Q: What surface of the target does the binder cover?

A: The site is a patch of strands and loops on an F-box/kelch-repeat protein from Hymenolepis diminuta, or possibly one domain of it. All structures and binding effects here are computed, not measured in a laboratory.

Q: The target sequence is: MPEAKSGCSATALLGWKFVVVGGEGSNGVSKRVHLLTQEKGAWQWKSLPSMLTARIKPGIAYYESQVFVAGGNFNKDFDIECLKVPQDEGIPHQWTLISTLDFVPTSGVQLLIYRKKLHLHGTYGRIVY

The starting minibinder, 63 residues long, is: RSALENFMEAAKAVLKTGEFELFMVIARYFLRMMESEEDREEMRKAYQKFLAEFQKQMEKLKQ

Co-folded model of the target and the binder:
Amino acid sequence: MPEAKSGCSATALLGWKFVVVGGEGSNGVSKRVHLLTQEKGAWQWKSLPSMLTARIKPGIAYYESQVFVAGGNFNKDFDIECLKVPQDEGIPHQWTLISTLDFVPTSGVQLLIYRKKLHLHGTYGRIVY
Amino acid sequence: RSALENFMEAAKAVLKTGEFELFMVIARYFLRMMESEEDREEMRKAYQKFLAEFQKQMEKLKQ
């Protein structure tokens, strides 16, 4: 991840891996996704598939080999998308839209995993999935 | 390698990008990976010292 951005969101995966999504740079709000991982004793940046939409300060969570992101887009609809990230030699899957709400999202959306459920917390309240 | 040494190397890789949110995620991850309270206390000391240096460098980069 060479470019400087603000408003990214990040989460830890298993096995010394970290995913960074979105943010805003000189070219506007980003849908780029980057992986920071350790290979052969050195930390390296890799690119993962881009999100379906550009996001700034989205909610982010990792659960059961999937990265979930929510909100942080400036569309009329609020959405949640996920990416399955295989642990080994598998190729990462494409981002999949898993929910769309008739609700205008804002920055500050928070995703939490609690009791095997995905909890969305935002300015307008809390939704459990 | 120790978890502390691995943290410092990961932090250096992030420092060049200025990604503060990622630095915080890495710090929390490594703190949870510590096995003893002695290691956790050493990690906290190193974290505080490195955080101070990180903030100084971020102030320079923002200018």

How do they meet at the outset?

A: The predictions give no reliable placement. Each step mutates the working design, meaning the best binder so far.

Q: The first step is E9→K/E19→Y/E21→K/L22→R, spanning helix 1, the following loop and helix 2. Does it improve complementarity at the interface?

A: No, predicted binding worsens, so the starting design stays. The variant has no reliable placement either, leaving no contacts to explain the result.

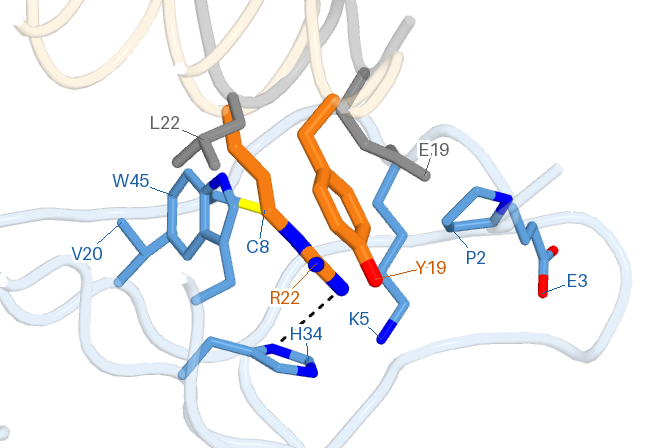
L22→R and E19→Y near target P2, V20 and W45, with the old binder overlaid on the new pose, old side chains gray, new ones orange and target residues blue. Dashes in these pictures mark polar contacts in a single prediction; only those that persist from model to model count as bonds in the text.

Q: M33, in helix 2, has no established contacts. Does M33→R confer improved recognition?

A: Yes, predicted recognition improves greatly, and this becomes the working design. The binder now takes a defined position, yet R33 only grazes target W16, which hardly explains so large a gain.

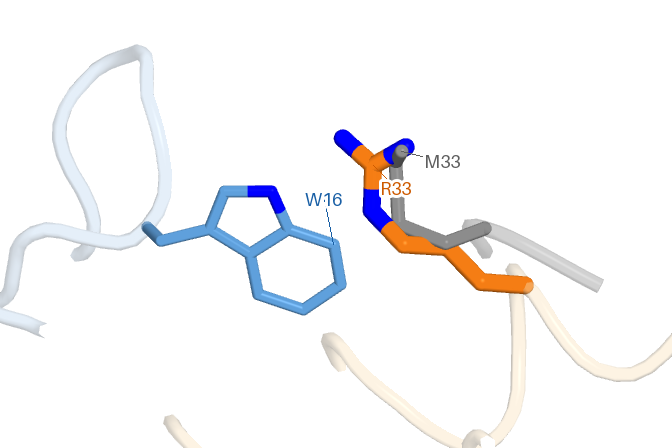
M33→R beside target W16.

Q: T17 in helix 1 rests against target M1, P2 and W45, while M24 in helix 2 has no consistent contact. Is binding preserved, improved or reduced following T17→A/M24→Q?

A: Improved, by prediction, and both are kept. A17 retains the same partners, while binder E19, E21 and L22 gain target V20, C8 and L36 respectively. The smaller alanine may let the binder settle closer, though neither mutation is tested alone.

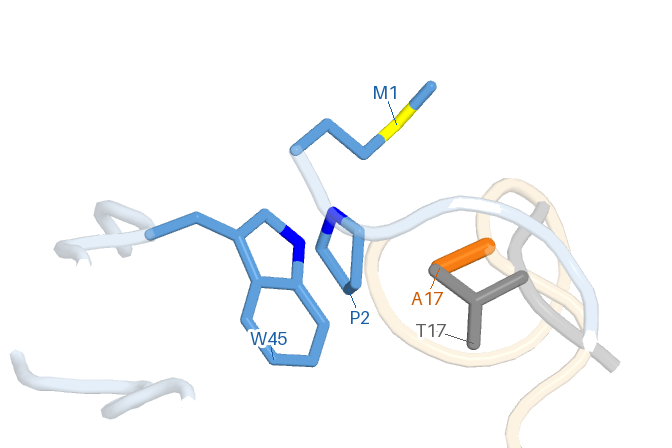
T17→A with target M1, P2 and W45.

Q: In helix 1, binder A10 lies against target W43, and A17 against target M1, P2 and W45. Does A10→I/A17→V improve the fit?

A: No, computed binding worsens. I10 adds target F18 and L36, but V17 only brushes its neighbours, and binder E19 and E21 lose target V20 and C8 respectively. The branched side chains may push the helix out of place.

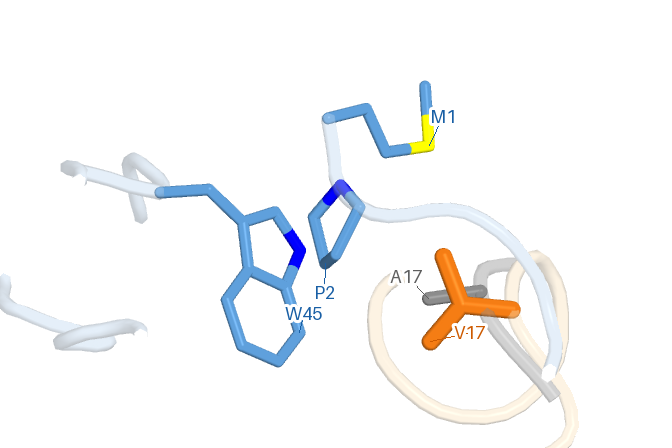
A17→V with target M1, P2 and W45.

Q: E9 in helix 1 just reaches target W43. Does E9→D improve recognition?

A: No, predicted recognition is essentially unaffected, and the working design stays. D9 keeps both the charge and the faint contact, so length seems unimportant here.

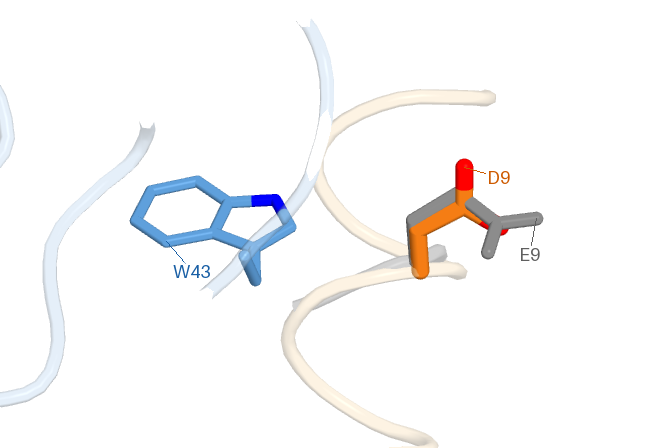
E9→D beside target W43.

Q: Binder A10 meets target W43, K16 in helix 1 meets target M1, and V25 in helix 2 covers target A10, T11 and A12. How does binding fare following A10→I/K16→I/V25→F?

A: It is predicted to fall sharply, and the placement becomes uncertain. Phenylalanine may be too bulky against that strand, but I10, present in an earlier setback, is also suspect.

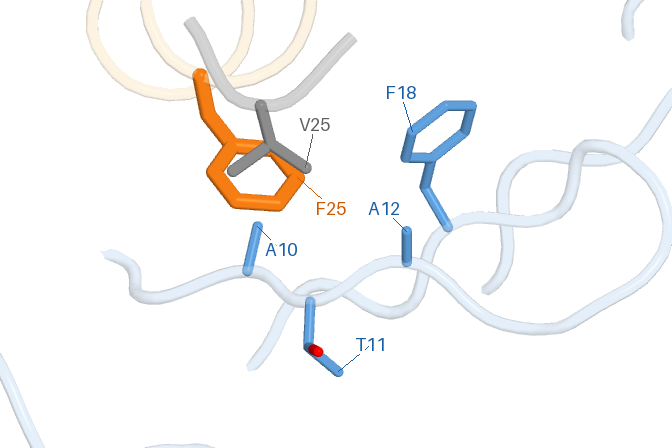
V25→F with target A10, T11, A12 and F18.

Q: N6 in helix 1 hydrogen-bonds to target Q38 and W43, and E19 touches target P2 and V20. L22 sits among target A10, F18, V20, L36 and W45, with V25 along the strand at target T11. Does N6→M/E19→K/L22→D/V25→T improve complementarity?

A: No, modelled binding is far worse, with no dependable pose. Putting charged aspartate among hydrophobic residues is a plausible cause, though this step cannot separate the mutations.

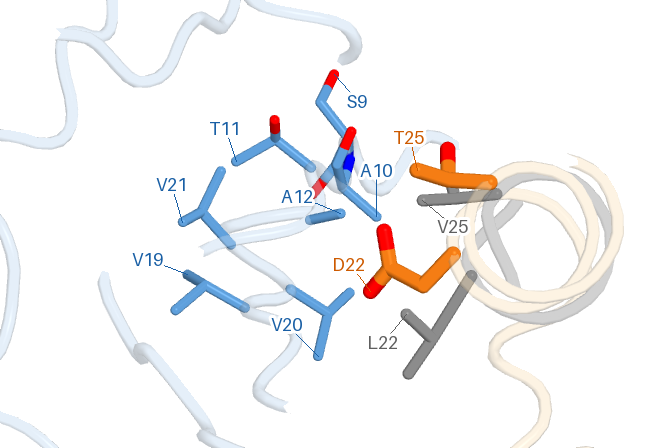
L22→D and V25→T near target A10, T11, A12 and V20, with the variant overlaid on the earlier pose.

Q: A13 in helix 1 skims target L36 and W45, and I26 in helix 2 leans on target F18. Does A13→S/I26→L confer better recognition?

A: No, predicted recognition is about the same, and neither is kept. S13 hydrogen-bonds to target W45, binder Y29 bonds to the backbone of target W16, and L26 still meets target F18, but binder L22 loses target L36. The new bonds may merely repay the cost of displacing water.

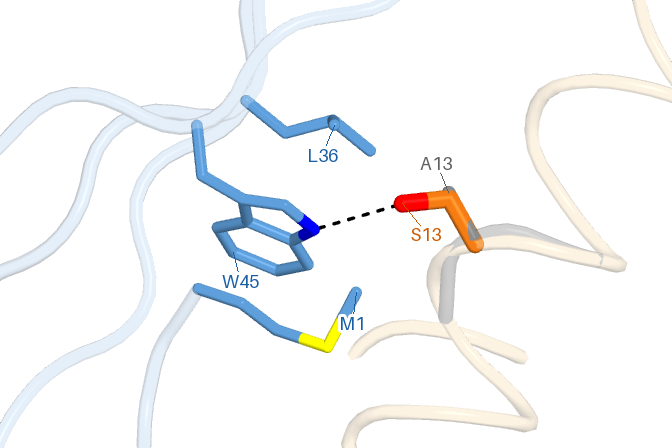
A13→S with target M1, L36 and W45.

Q: E9 grazes target W43, A17 meets target M1, P2 and W45, E19 meets target P2 and V20, and F30 in helix 2 contacts target W16 and W43. Is binding preserved, improved or reduced following E9→K/A17→L/E19→I/F30→L?

A: Greatly reduced in the prediction, with no clear placement. Crowding at position 17 or losing the ring at 30 could each contribute.

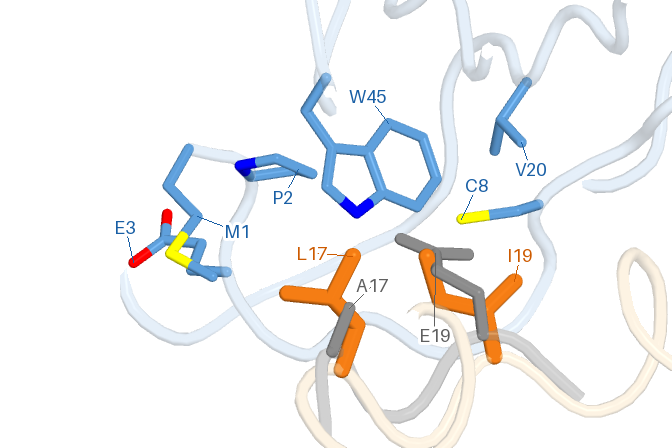
A17→L and E19→I with target M1, P2, V20 and W45.

Q: N6 lies against target W43 and hydrogen-bonds to it and to target Q38. Does N6→I improve complementarity?

A: No, predicted binding is about unchanged, so N6 stays. I6 loses the side-chain bonds but keeps a backbone bond to target W43 and nestles against target W16 and W43. Nonpolar contact apparently compensates.

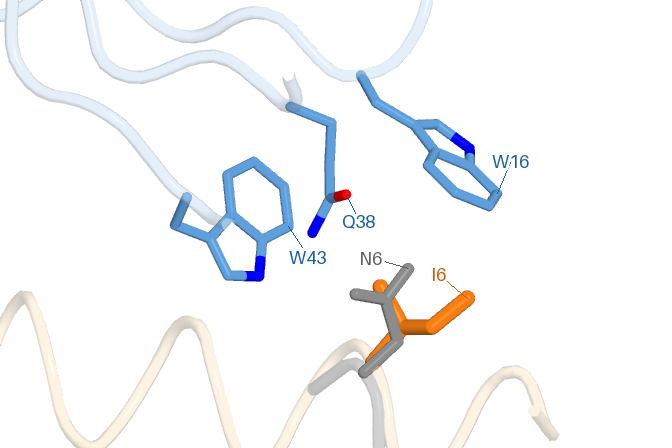
N6→I with target W16, Q38 and W43.

Q: On helix 2, I26 touches target F18, Y29 spans target A12, W16 and F18, and F30 meets target W16 and W43. Does I26→M/Y29→Q/F30→W improve recognition?

A: No, computed recognition worsens greatly, and the binder has no settled position. Removing one ring while enlarging another may spoil the match to this aromatic surface.

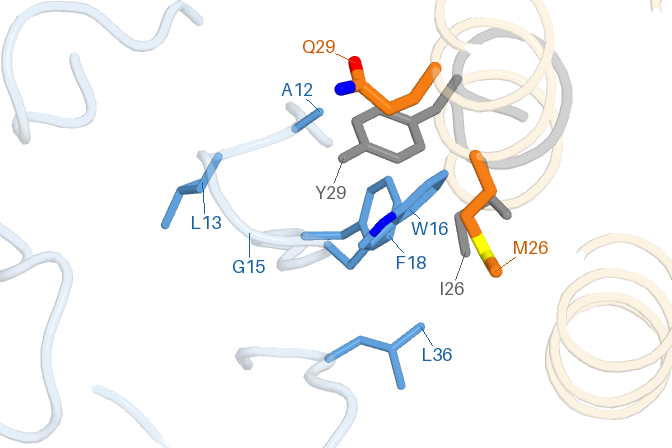
Y29→Q and I26→M with target A12, W16 and F18.

Q: A3 in helix 1 has no lasting contact, K16 touches target M1, and E19 touches target P2 and V20. What happens to binding following A3→M/K16→E/E19→L?

A: It is predicted to improve, and all three enter the working design. M3 reaches target W16, E16 only brushes target M1, and L19 fits against target P2, K5, V20 and W45. Binder V14 gains target W45, and binder E21 hydrogen-bonds to the backbone of target G7. Added hydrophobic coverage probably helps, though L19 cannot take sole credit, and isoleucine there did not rescue an earlier combination.

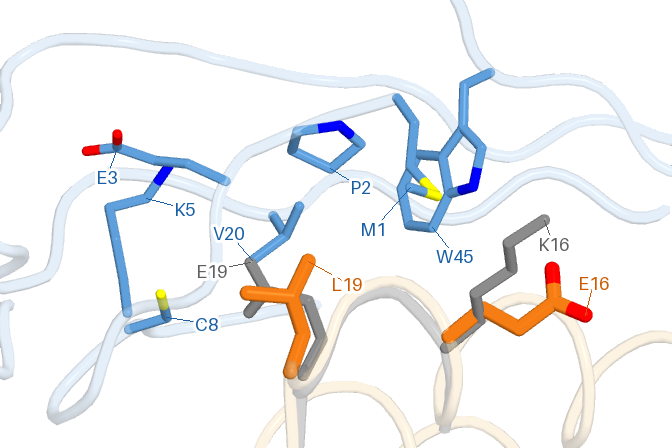
E19→L and K16→E with target M1, P2, K5, V20 and W45.

Q: Binder A10 meets target W43, L22 meets target A10, F18, V20 and W45, and I26 meets target F18. Does A10→G/L22→G/I26→V improve the fit?

A: No, predicted binding is much worse. V26 retains target F18, but both glycines make only faint contact. They probably leave gaps and may loosen their helices, outweighing contacts gained elsewhere.

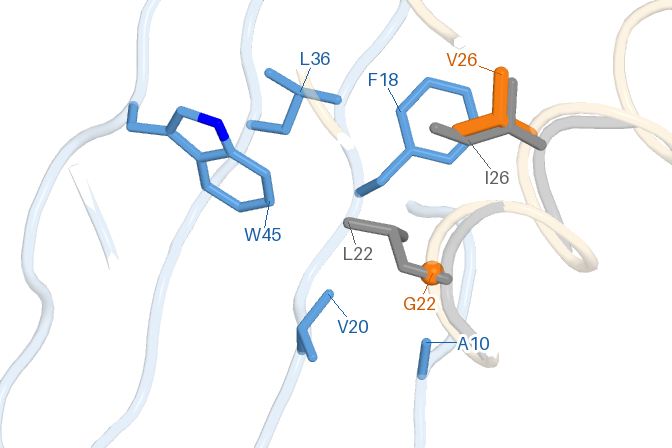
L22→G and I26→V with target A10, F18, V20 and W45.

Q: E9 skims target G41 and W43, and I26 rests on target F18. L31 in helix 2 and M58 in helix 3 have no regular target partners. Does E9→D/I26→L/L31→Y/M58→R confer improved recognition?

A: Yes, modelled recognition improves, and all four are carried forward. D9 grazes target W43, L26 keeps target F18, and Y31 and R58 remain without steady partners. Binder V25 gains target F18 while binder V14 loses target W45. These small shifts do not clearly explain the gain.

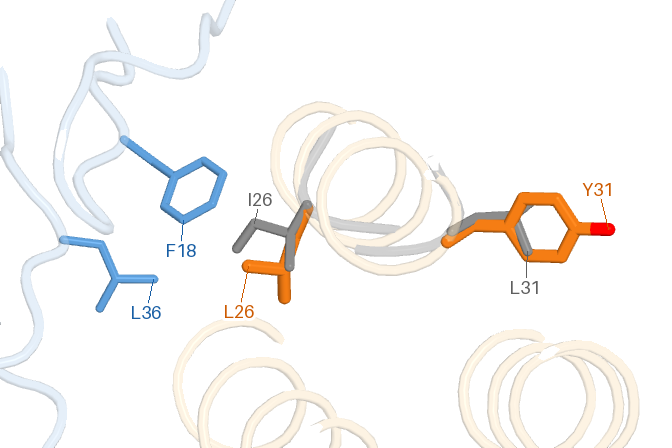
I26→L and L31→Y with target F18 and L36.

Q: Y29 covers target A12, W16 and F18, while Q55 in helix 3 has no consistent contact. Is binding preserved, improved or reduced following Y29→T/Q55→K?

A: Preserved, by prediction, and the working design stays. T29 keeps only target F18, but binder R33 hydrogen-bonds to the backbone of target G15, perhaps compensating. The ring at 29 therefore looks dispensable.

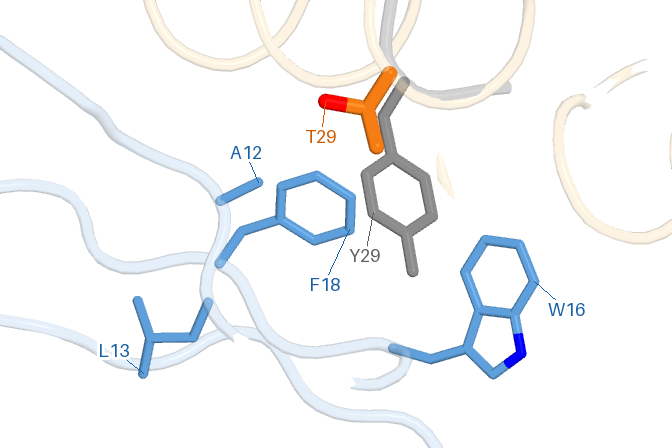
Y29→T with target A12, L13, W16 and F18.

Q: L26 lies on target F18, and K62 in helix 3 has no regular target partner. Does L26→I/K62→A improve complementarity?

A: No, computed binding is about unchanged, and neither is adopted. I26 still meets target F18, while binder V14 regains target W45 and binder V25 loses target F18. Either isomer seems to suit position 26.

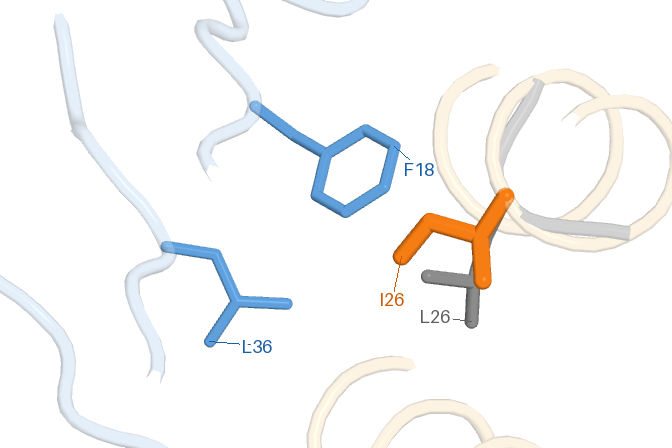
L26→I with target F18 and L36.

Q: L22 sits among target A10, F18, V20 and W45. Does L22→D alone improve recognition?

A: No, predicted recognition worsens greatly. D22 retains only target V20, binder A17 loses its backbone hydrogen bond with target A4, and binder V25 loses target F18. This hydrophobic patch likely needs nonpolar bulk, consistent with the setbacks involving glycine and arginine here.

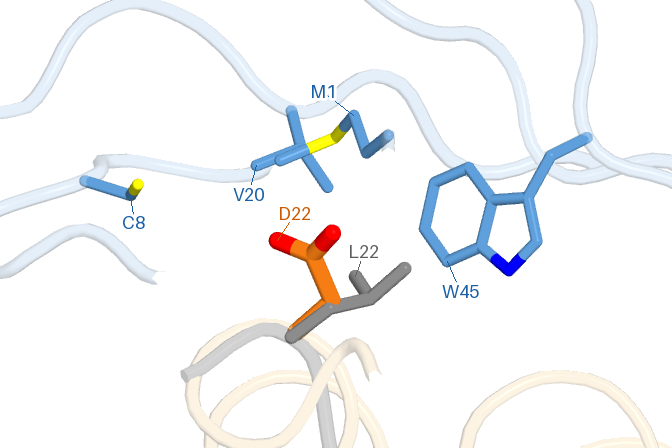
L22→D near target M1, C8, V20 and W45, with the old binder overlaid on the new pose.

Q: Which design is best overall?

A: The working design that combines M33→R, T17→A/M24→Q, A3→M/K16→E/E19→L and E9→D/I26→L/L31→Y/M58→R. It is predicted to bind far better than the start, with a confidently modelled interface.

Its sequence is: RSMLENFMDAAKAVLEAGLFELFQVLARYFYRRMESEEDREEMRKAYQKFLAEFQKQREKLKQ

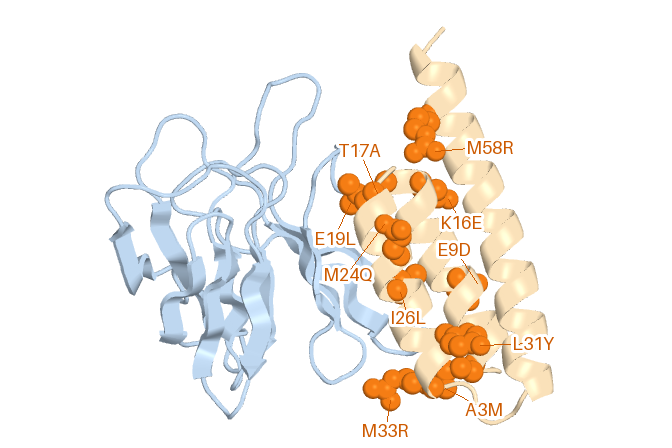
The whole final complex, with the target pale blue, the binder pale orange and side chains that differ from the start as orange spheres.

Q: What does this target want from a binder?

A: The predictions favor two helices and their connecting loop laying nonpolar side chains over target W16, F18, V20, W43 and W45. The clearest preference is leucine at binder position 22. Around it, the best model places L19 against target P2, V20 and W45, V25 along the strand, and M3 and F30 against the target's tryptophans, though evidence for these comes from combined mutations. Leucine or isoleucine serves at 26, and small alanines appear preferred at binder positions 10 and 17.

Hydrogen bonds link binder R1, A17 and E21 to the target backbone, and binder N6 to target Q38 and W43, although isoleucine does about as well at 6. Threonine can likewise replace tyrosine at 29. Arginine at 33 is strongly favored over methionine, for reasons the contacts leave open.

The predictions disfavor aspartate at 22, along with combinations that put arginine there, glycine at 10 and 22, or extra bulk at 10, 17 or 25.